# Fitting a helical minibinder to a biotin transport ATP-binding protein

How does a small protein cover a surface that is both oily and charged? This site, on the biotin transport system ATP-binding protein from Actinomycetota, mixes leucine, valine and phenylalanine with several arginines. Nonpolar groups tend to favor burial, while charges need water or a polar partner, and a binder has to accommodate both.

Target sequence: MLHETSLHLTERSTALVGPNGSGKSTLARLVNGLVTATTGRVLVDGLDVAREGAEVRRRVGFVFTDPAAQLVMPTAVEDVALSLRRRHRDRAQRRAAAEAVLAAHGLAGLGDRSVHSLSGGQRQLLALAGVLATDPSVLVADEPTTLLDLGNARRVGDLLLGLPQQLVLVTHDLDLAARCERALLVDAGRVVADGAAPDVVAHYRATA

Starting minibinder, 68 residues: PKEWLERLLLLGDYIFQGDPELKEEYKAIIREAAKRKVAEMRRQGYSEAEVEQFKRDFENVLKEIDKL

In silico complex, binder last:
Amino acid sequence: MLHETSLHLTERSTALVGPNGSGKSTLARLVNGLVTATTGRVLVDGLDVAREGAEVRRRVGFVFTDPAAQLVMPTAVEDVALSLRRRHRDRAQRRAAAEAVLAAHGLAGLGDRSVHSLSGGQRQLLALAGVLATDPSVLVADEPTTLLDLGNARRVGDLLLGLPQQLVLVTHDLDLAARCERALLVDAGRVVADGAAPDVVAHYRATA
Amino acid sequence: PKEWLERLLLLGDYIFQGDPELKEEYKAIIREAAKRKVAEMRRQGYSEAEVEQFKRDFENVLKEIDKL
Repeated sequence: MLHETSLHLTERSTALVGPNGSGKSTLARLVNGLVTATTGRVLVDGLDVAREGAEVRRRVGFVFTDPAAQLVMPTAVEDVALSLRRRHRDRAQRRAAAEAVLAAHGLAGLGDRSVHSLSGGQRQLLALAGVLATDPSVLVADEPTTLLDLGNARRVGDLLLGLPQQLVLVTHDLDLAARCERALLVDAGRVVADGAAPDVVAHYRATA
Repeated sequence: PKEWLERLLLLGDYIFQGDPELKEEYKAIIREAAKRKVAEMRRQGYSEAEVEQFKRDFENVLKEIDKL
């Protein structure tokens, strides 16, 4: 459960840290309406999430922890192409655009591969590619590196922090969290620290 | 499986944006995807009760898409 909280996130990157069950994933899911606020309201780009949910969902991309929760189609190119159906009604143009998206995310030449034959890191890059293909203004990532080995976690982390989108990142990876501009320490359903990410992370390490 | 269903709803809003032809295309695509997901769930050891709950939840997603 998340207690009453008022926040205004204007930084390019904000990390949400804290123990399991603290409410940090709940807070992140309020941004795109996956969780409905019982009181108060949530605004994205001035839009009320509860009243204008469809428009908010078009502006907010969401990356889940497990790539299996995000991949819909059998092959990499088909999965990215699903995000491109509105922009590219022509099948050949859509495939070409999907291949370009794959190449841009380190998946060149893997378009015809079964998603099940991809490594966990490749699947997470594919999931991220599909989300970004919808051109969101805000990206919410819920533990996006937790199931990855160290090298792939660094690749995904570097990609996320380099994006032009505003990032809201839920993570237990405190080195990654400290690279954000701002961090919120969430504990027992409350934001108990809020400030520059390196400072909040140092505080959390010292008191955990 | 719940997060997968959430993904389908989120993506649908973006794809069809009120276009009824795209809505029907999307529904056809995700019906086939749901069949593959059920097969995957069974291979992963989900119980038949869990599979039936997923099927019910998927039908609710289709109903929500029809409202969009």

Every structure and outcome here is computed, and none comes from a binding experiment. Each design mutates the current lead, meaning the best binder so far, and is compared with it.

## Glu6Met

Problem: In the binder's first helix, Glu6 forms a salt bridge with target Arg29 and rests against target Leu34. What happens when methionine replaces it?

Solution: The mutation is predicted to be helpful, and this design becomes the current lead. Met6 gives up the salt bridge and lies against target Leu34 and Phe64, while binder Trp4 gains a backbone-to-backbone hydrogen bond with target Ala69. Covering nonpolar surface is probably worth more here than the charge pair.

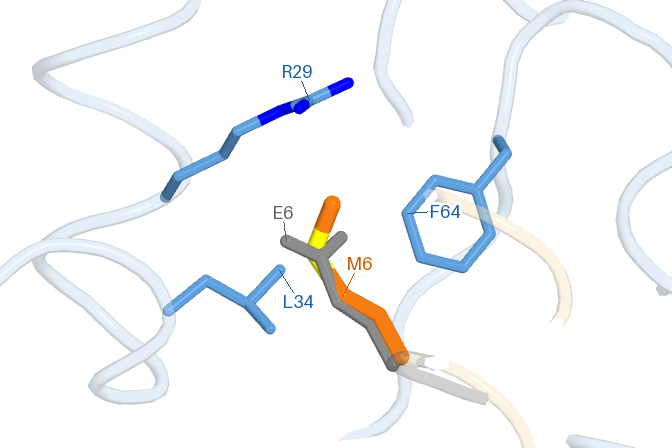
Glu6Met, with the old side chain in gray, the new one in orange, and target Arg29, Leu34 and Phe64 in blue. The close-ups each come from a single predicted structure, whose polar contacts are dashed; the text follows the consensus of the predictions, so the two can differ.

## Glu3Tyr/Leu11Glu

Problem: Binder Glu3 pairs with target Arg29 and touches Phe64, while binder Leu11 sits against target Leu82 and Ser83. What if they become tyrosine and glutamate, respectively?

Solution: The pair is predicted to be very harmful and is dropped. Tyr3 contacts target Phe64 and Ala69 without the salt bridge. Glu11 hydrogen-bonds to target Ser83 but leaves Leu82. Burying a carboxylate where leucine sat may be costly, although this design cannot separate the mutations.

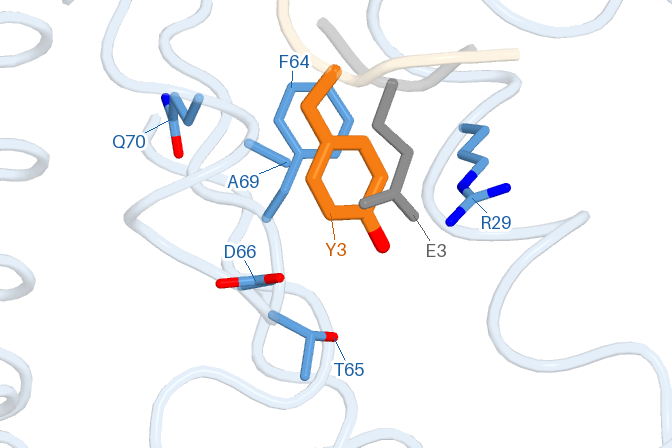
Glu3Tyr beside target Arg29, Phe64 and Ala69.

## Ile15Arg

Problem: Near the end of the first helix, binder Ile15 leans on target Leu82. How does arginine fare there?

Solution: Arginine is predicted to be strongly harmful, so isoleucine stays. Arg15 hydrogen-bonds to the backbone of target Leu82, and its own backbone bonds to target Arg86, but binder Gln17 loses contact with target Arg58 and Arg86. A long, positive side chain probably fits poorly so near the target's arginines.

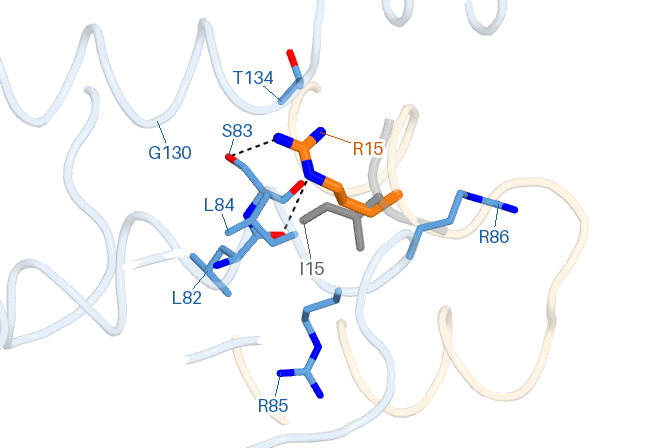
Ile15Arg with target Leu82, Arg85 and Arg86.

## Arg7Tyr

Problem: Binder Arg7, in the first helix, lies along target Gln70 and hydrogen-bonds to its backbone. What does tyrosine do in its place?

Solution: This exchange is predicted to be helpful, and Tyr7 joins Met6 in the current lead. The ring contacts target Phe64, Gln70 and Val72. Its broad face likely covers this partly nonpolar patch well enough to outweigh losing both the arginine's hydrogen bond and the one between binder Trp4 and target Ala69.

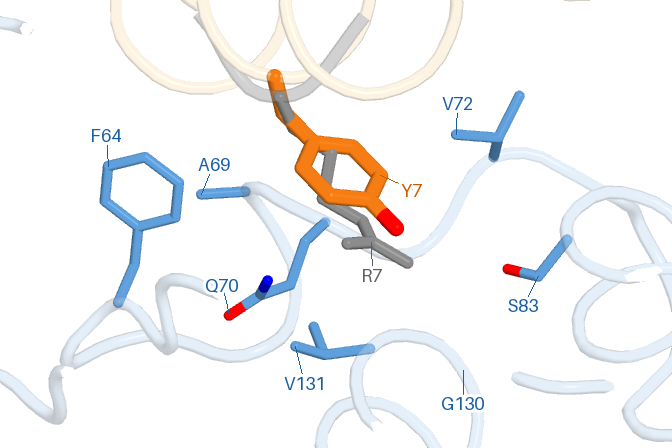
Arg7Tyr among target Phe64, Gln70 and Val72.

## Leu10Met

Problem: One helical turn along, binder Leu10 touches target Leu34 and Arg57. Does an unbranched methionine change anything?

Solution: It is predicted to be harmless but brings no gain, and the current lead stands. Met10 keeps target Leu34 and exchanges Arg57 for Phe62, apparently an even trade.

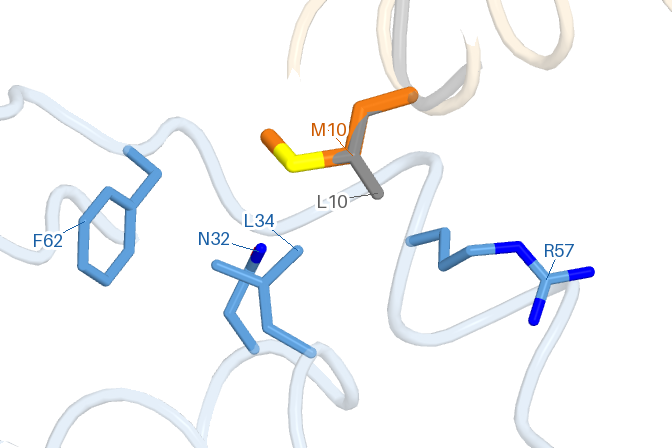
Leu10Met near target Leu34, Arg57 and Phe62.

## Glu40Asp

Problem: Glu40, in the binder's second helix, only grazes target His116. What follows from shortening it to aspartate?

Solution: The predicted effect is neutral, and the mutation is not kept. Asp40 is just as marginal a neighbor of target His116, so retaining the charge at this fringe position probably leaves little altered.

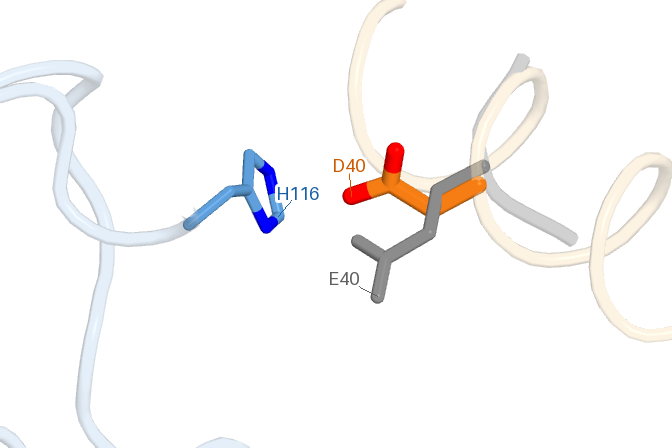
Glu40Asp and target His116.

## Tyr26Arg

Problem: From the second helix, binder Tyr26 presses against target Leu82. What is the effect of arginine here?

Solution: The design is set aside, because the mutation is predicted to be severely harmful. Arg26 finds no lasting target contact. Binder Leu22 also loses target Arg86, and binder Glu25 loses its salt bridge to target Arg89. The ring may both cover nonpolar surface and help seat this helix.

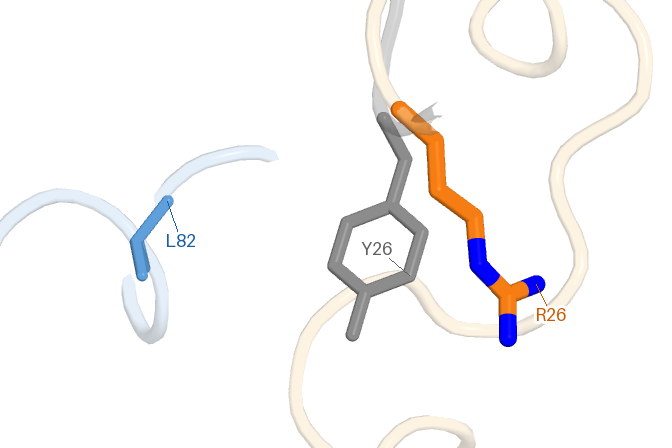
Tyr26Arg next to target Leu82.

## Leu10Met/Phe16Val

Problem: Binder Leu10 contacts target Leu34 and Arg57, whereas binder Phe16 meets target Arg86 through a hydrogen bond from its own backbone. What comes of methionine at 10 together with valine at 16?

Solution: Together they are predicted to be helpful, and both enter the current lead. Met10 touches target Leu34, Phe62 and Phe64, and Val16 preserves the backbone bond. Binder Asp19 gains a salt bridge to target Arg89 as binder Glu25 loses one, among other shifts. Since Leu10Met alone is neutral, the gain seems to need Val16, by itself or in combination. Its unchanged contact does not explain why.

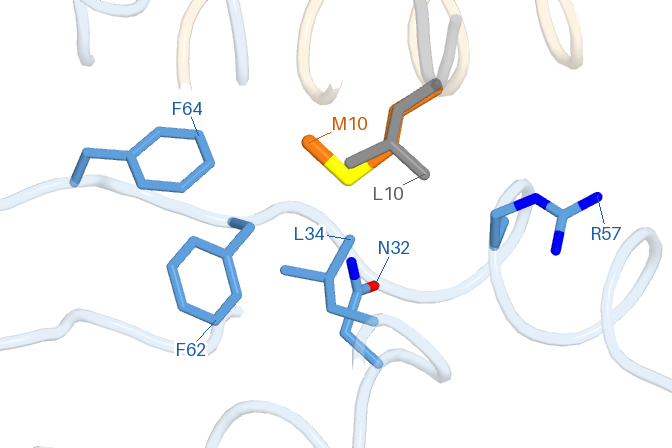
Leu10Met with target Leu34, Phe62 and Phe64.

## Glu3Tyr

Problem: Binder Glu3 still pairs with target Arg29 and touches Phe64. What does tyrosine do here as the only mutation?

Solution: Alone, it is predicted to be harmless, leaving the current lead unchanged. Tyr3 rests on target Arg29 and Phe64, perhaps replacing the salt bridge with comparable packing. This points to Leu11Glu as the likelier cause of harm in the earlier pair, although the surrounding binder has since changed.

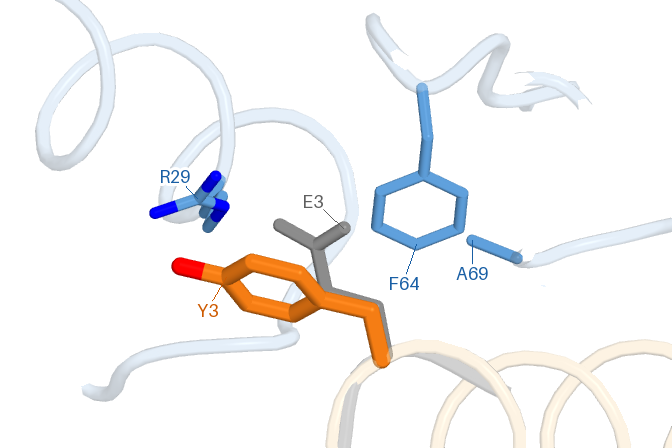
Glu3Tyr alongside target Arg29, Phe64 and Ala69.

## Val38Glu/Ala39Glu

Problem: Val38 and Ala39, in the binder's second helix, have no persistent contact with the target. Does making both glutamate matter to an arginine-rich site?

Solution: The added charges are predicted to be neutral in effect and are not carried forward. Neither glutamate settles against the target. Binder Glu25 regains its bridge to target Arg89, but the new acids probably lie too far away to contribute much.

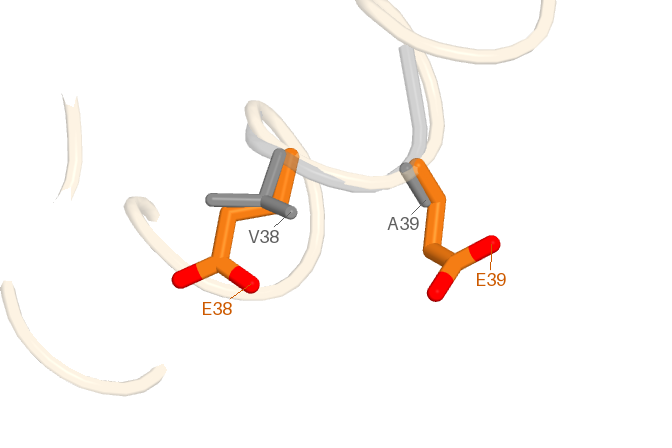
Val38Glu/Ala39Glu, with no target residue near enough to be drawn.

## Leu11Ser/Lys37Trp

Problem: Binder Leu11 rests on target Leu82 and Ser83, and binder Lys37, in the second helix, skims target Ala68. How does the design respond to serine at 11 and tryptophan at 37?

Solution: This combination is predicted to be harmful and is discarded. Ser11 holds no stable target contact, and Trp37 only skims target Ala68, as lysine does. Lost leucine packing is the likely cause, consistent with the Leu11Glu design, though neither changes position 11 alone.

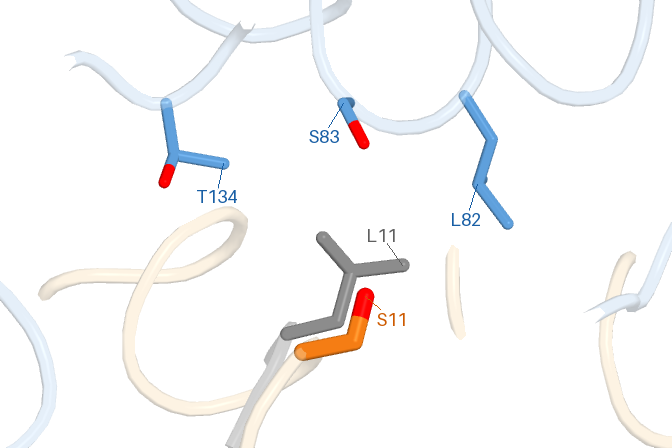
Leu11Ser near target Leu82, Ser83 and Thr134.

## Gln17Tyr

Problem: In the loop after the first helix, binder Gln17 lies against target Arg58 and Arg86. What if tyrosine takes over?

Solution: Tyrosine is predicted to be harmless, without displacing the current lead. It touches the same arginines, and the backbone hydrogen bond to target Arg86 passes from binder Val16 to Tyr17. The ring seems to do much the same job as glutamine.

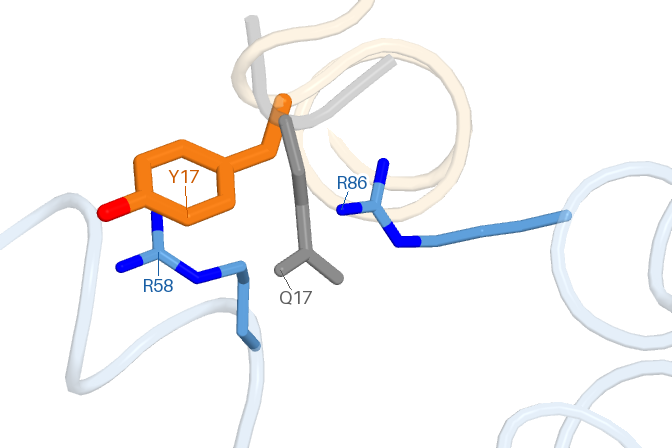
Gln17Tyr with target Arg58 and Arg86.

## Asp13Ser/Tyr14Ile

Problem: In the first helix, binder Asp13 forms a salt bridge with target Arg57, and binder Tyr14 touches target Thr134. What happens with serine and isoleucine, respectively?

Solution: The prediction is essentially unchanged, so neither is adopted. Ser13 hydrogen-bonds to target Arg57, while Ile14 contacts target Arg58 and Thr134. Each may be an adequate substitute, or a gain at one may offset a loss at the other.

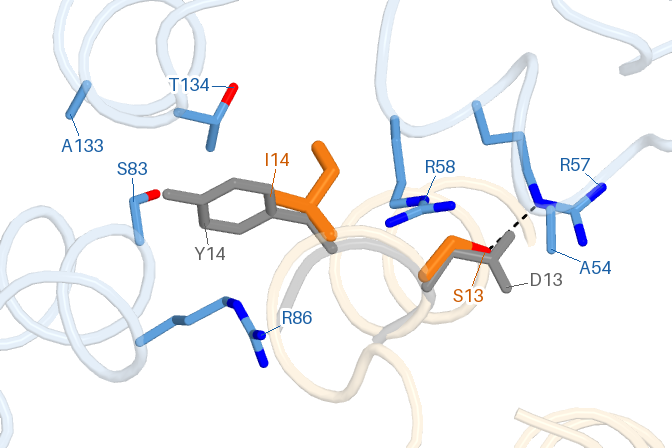
Asp13Ser/Tyr14Ile beside target Arg57, Arg58 and Thr134.

## Glu3Lys/Ile15His

Problem: Binder Glu3 contacts target Arg29 and Phe64. Binder Ile15 touches target Leu82, and its backbone bonds to target Arg86. What do lysine at 3 and histidine at 15 bring?

Solution: They are predicted to be harmful, and the current lead keeps its residues. Lys3 still touches target Phe64 but puts a positive charge beside Arg29. His15 retains the backbone bond and shifts from target Leu82 to Arg85, while binder Asp19 loses its bridge to target Arg89. Charge repulsion, a poorly fitting polar ring, or both could be responsible.

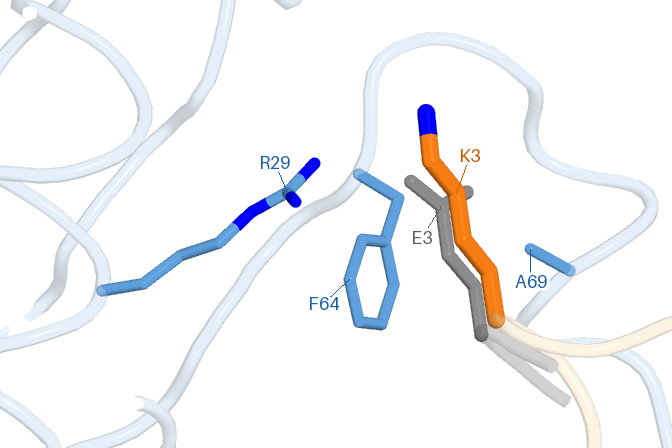
Glu3Lys near target Arg29, Phe64 and Ala69.

## Tyr7Trp

Problem: Binder Tyr7 now contacts target Gln70 and Val72. How does the larger tryptophan compare?

Solution: The swap is predicted to be harmless, with no advantage, and tyrosine remains. Trp7 lies against target Gln70 and Val131 and hydrogen-bonds to the Gln70 backbone. Either aromatic ring appears able to cover this patch.

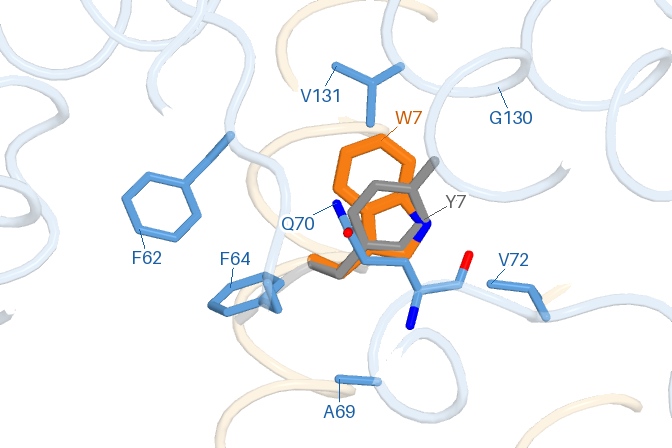
Tyr7Trp among target Gln70, Val72 and Val131.

## Gln17Asp

Problem: Binder Gln17 touches target Arg58 and Arg86 without carrying a charge. What does a negative aspartate do?

Solution: Aspartate is predicted to make no appreciable difference and is not retained. It forms a salt bridge with target Arg86 but leaves Arg58, and the backbones of binder Ile15 and Val16 lose their bonds to that same Arg86. The new pairing probably just replaces existing interactions.

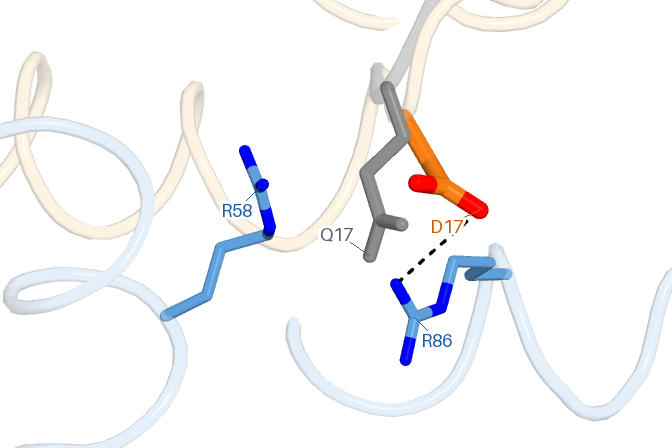
Gln17Asp beside target Arg58 and Arg86.

## Ile15Val

Problem: Binder Ile15 meets target Leu82 with its side chain and target Arg86 with its backbone. What results from trimming it to valine?

Solution: Trimming is predicted to be harmless, though the current lead stays as it is. Val15 keeps the backbone bond but no longer reaches target Leu82. That contact therefore seems dispensable, suggesting that arginine's penalty here comes from its charge or bulk.

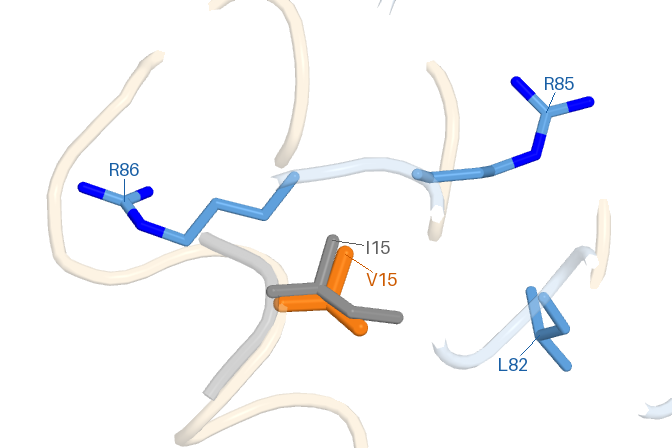
Ile15Val with target Leu82, Arg85 and Arg86.

## Asp13Ser/Asn60Asp

Problem: Binder Asp13 pairs with target Arg57, while Asn60, in the binder's third helix, has no regular target partner. What follows from serine at 13 and aspartate at 60?

Solution: These mutations are predicted to be neutral and are left out. Ser13 again hydrogen-bonds to target Arg57, Asp60 stays off the interface, and binder Met10 loses target Leu34. Both designs containing Ser13 suggest that a hydrogen bond can stand in for this salt bridge.

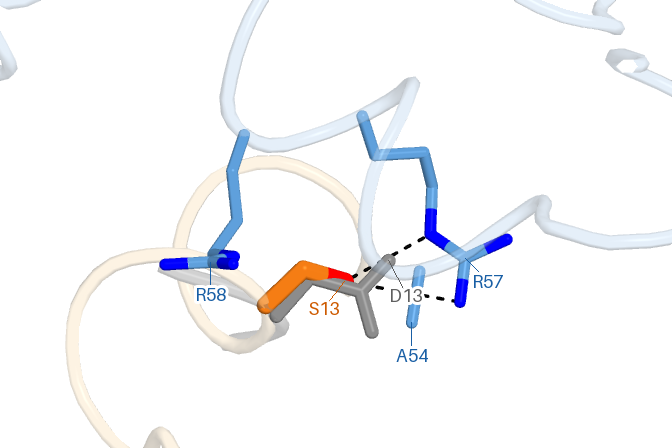
Asp13Ser near target Ala54, Arg57 and Arg58.

## Glu6Met/Arg7Tyr/Leu10Met/Phe16Val

The best design overall carries these four mutations. It is predicted to be far better than the starting binder, and its interface is modelled with confidence.

Final sequence: PKEWLMYLLMLGDYIVQGDPELKEEYKAIIREAAKRKVAEMRRQGYSEAEVEQFKRDFENVLKEIDKL

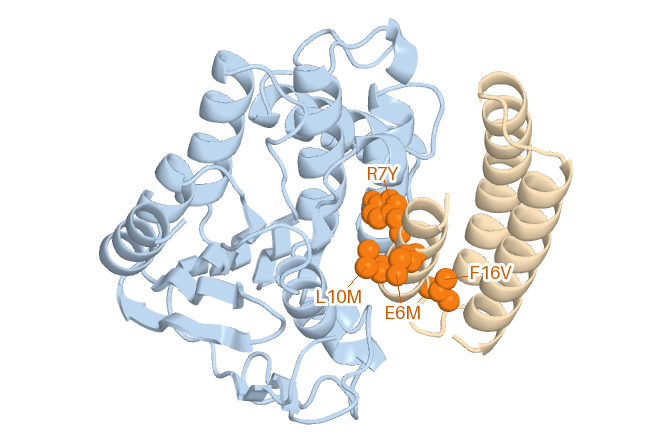
The whole final complex, with the target in pale blue, the binder in pale orange, and side chains that differ from the start as orange spheres.

What does this target want from a binder? The predictions favor a first helix with a largely nonpolar face. Methionine suits binder position 6, against target Leu34, and tyrosine or tryptophan suits position 7, beside target Gln70. Binder Met10 reaches target Phe62 and Phe64 and is favored together with binder Val16. Around target Leu82, the predictions support keeping binder Tyr26, probably Leu11, and a compact nonpolar residue such as isoleucine or valine at 15.

Acidic binder residues meet the target's arginines: Glu3 with Arg29, Asp13 with Arg57, Glu25 with Arg85, and Asp19 and Glu21 with Arg89. Binder positions 3, 13 and 17 tolerate some alternatives, and extra acids bring no predicted gain. The predictions argue most clearly against arginine at binder positions 15 and 26. Less certainly, because these mutations come in pairs, they also disfavor a polar residue at 11, lysine at 3 and histidine at 15.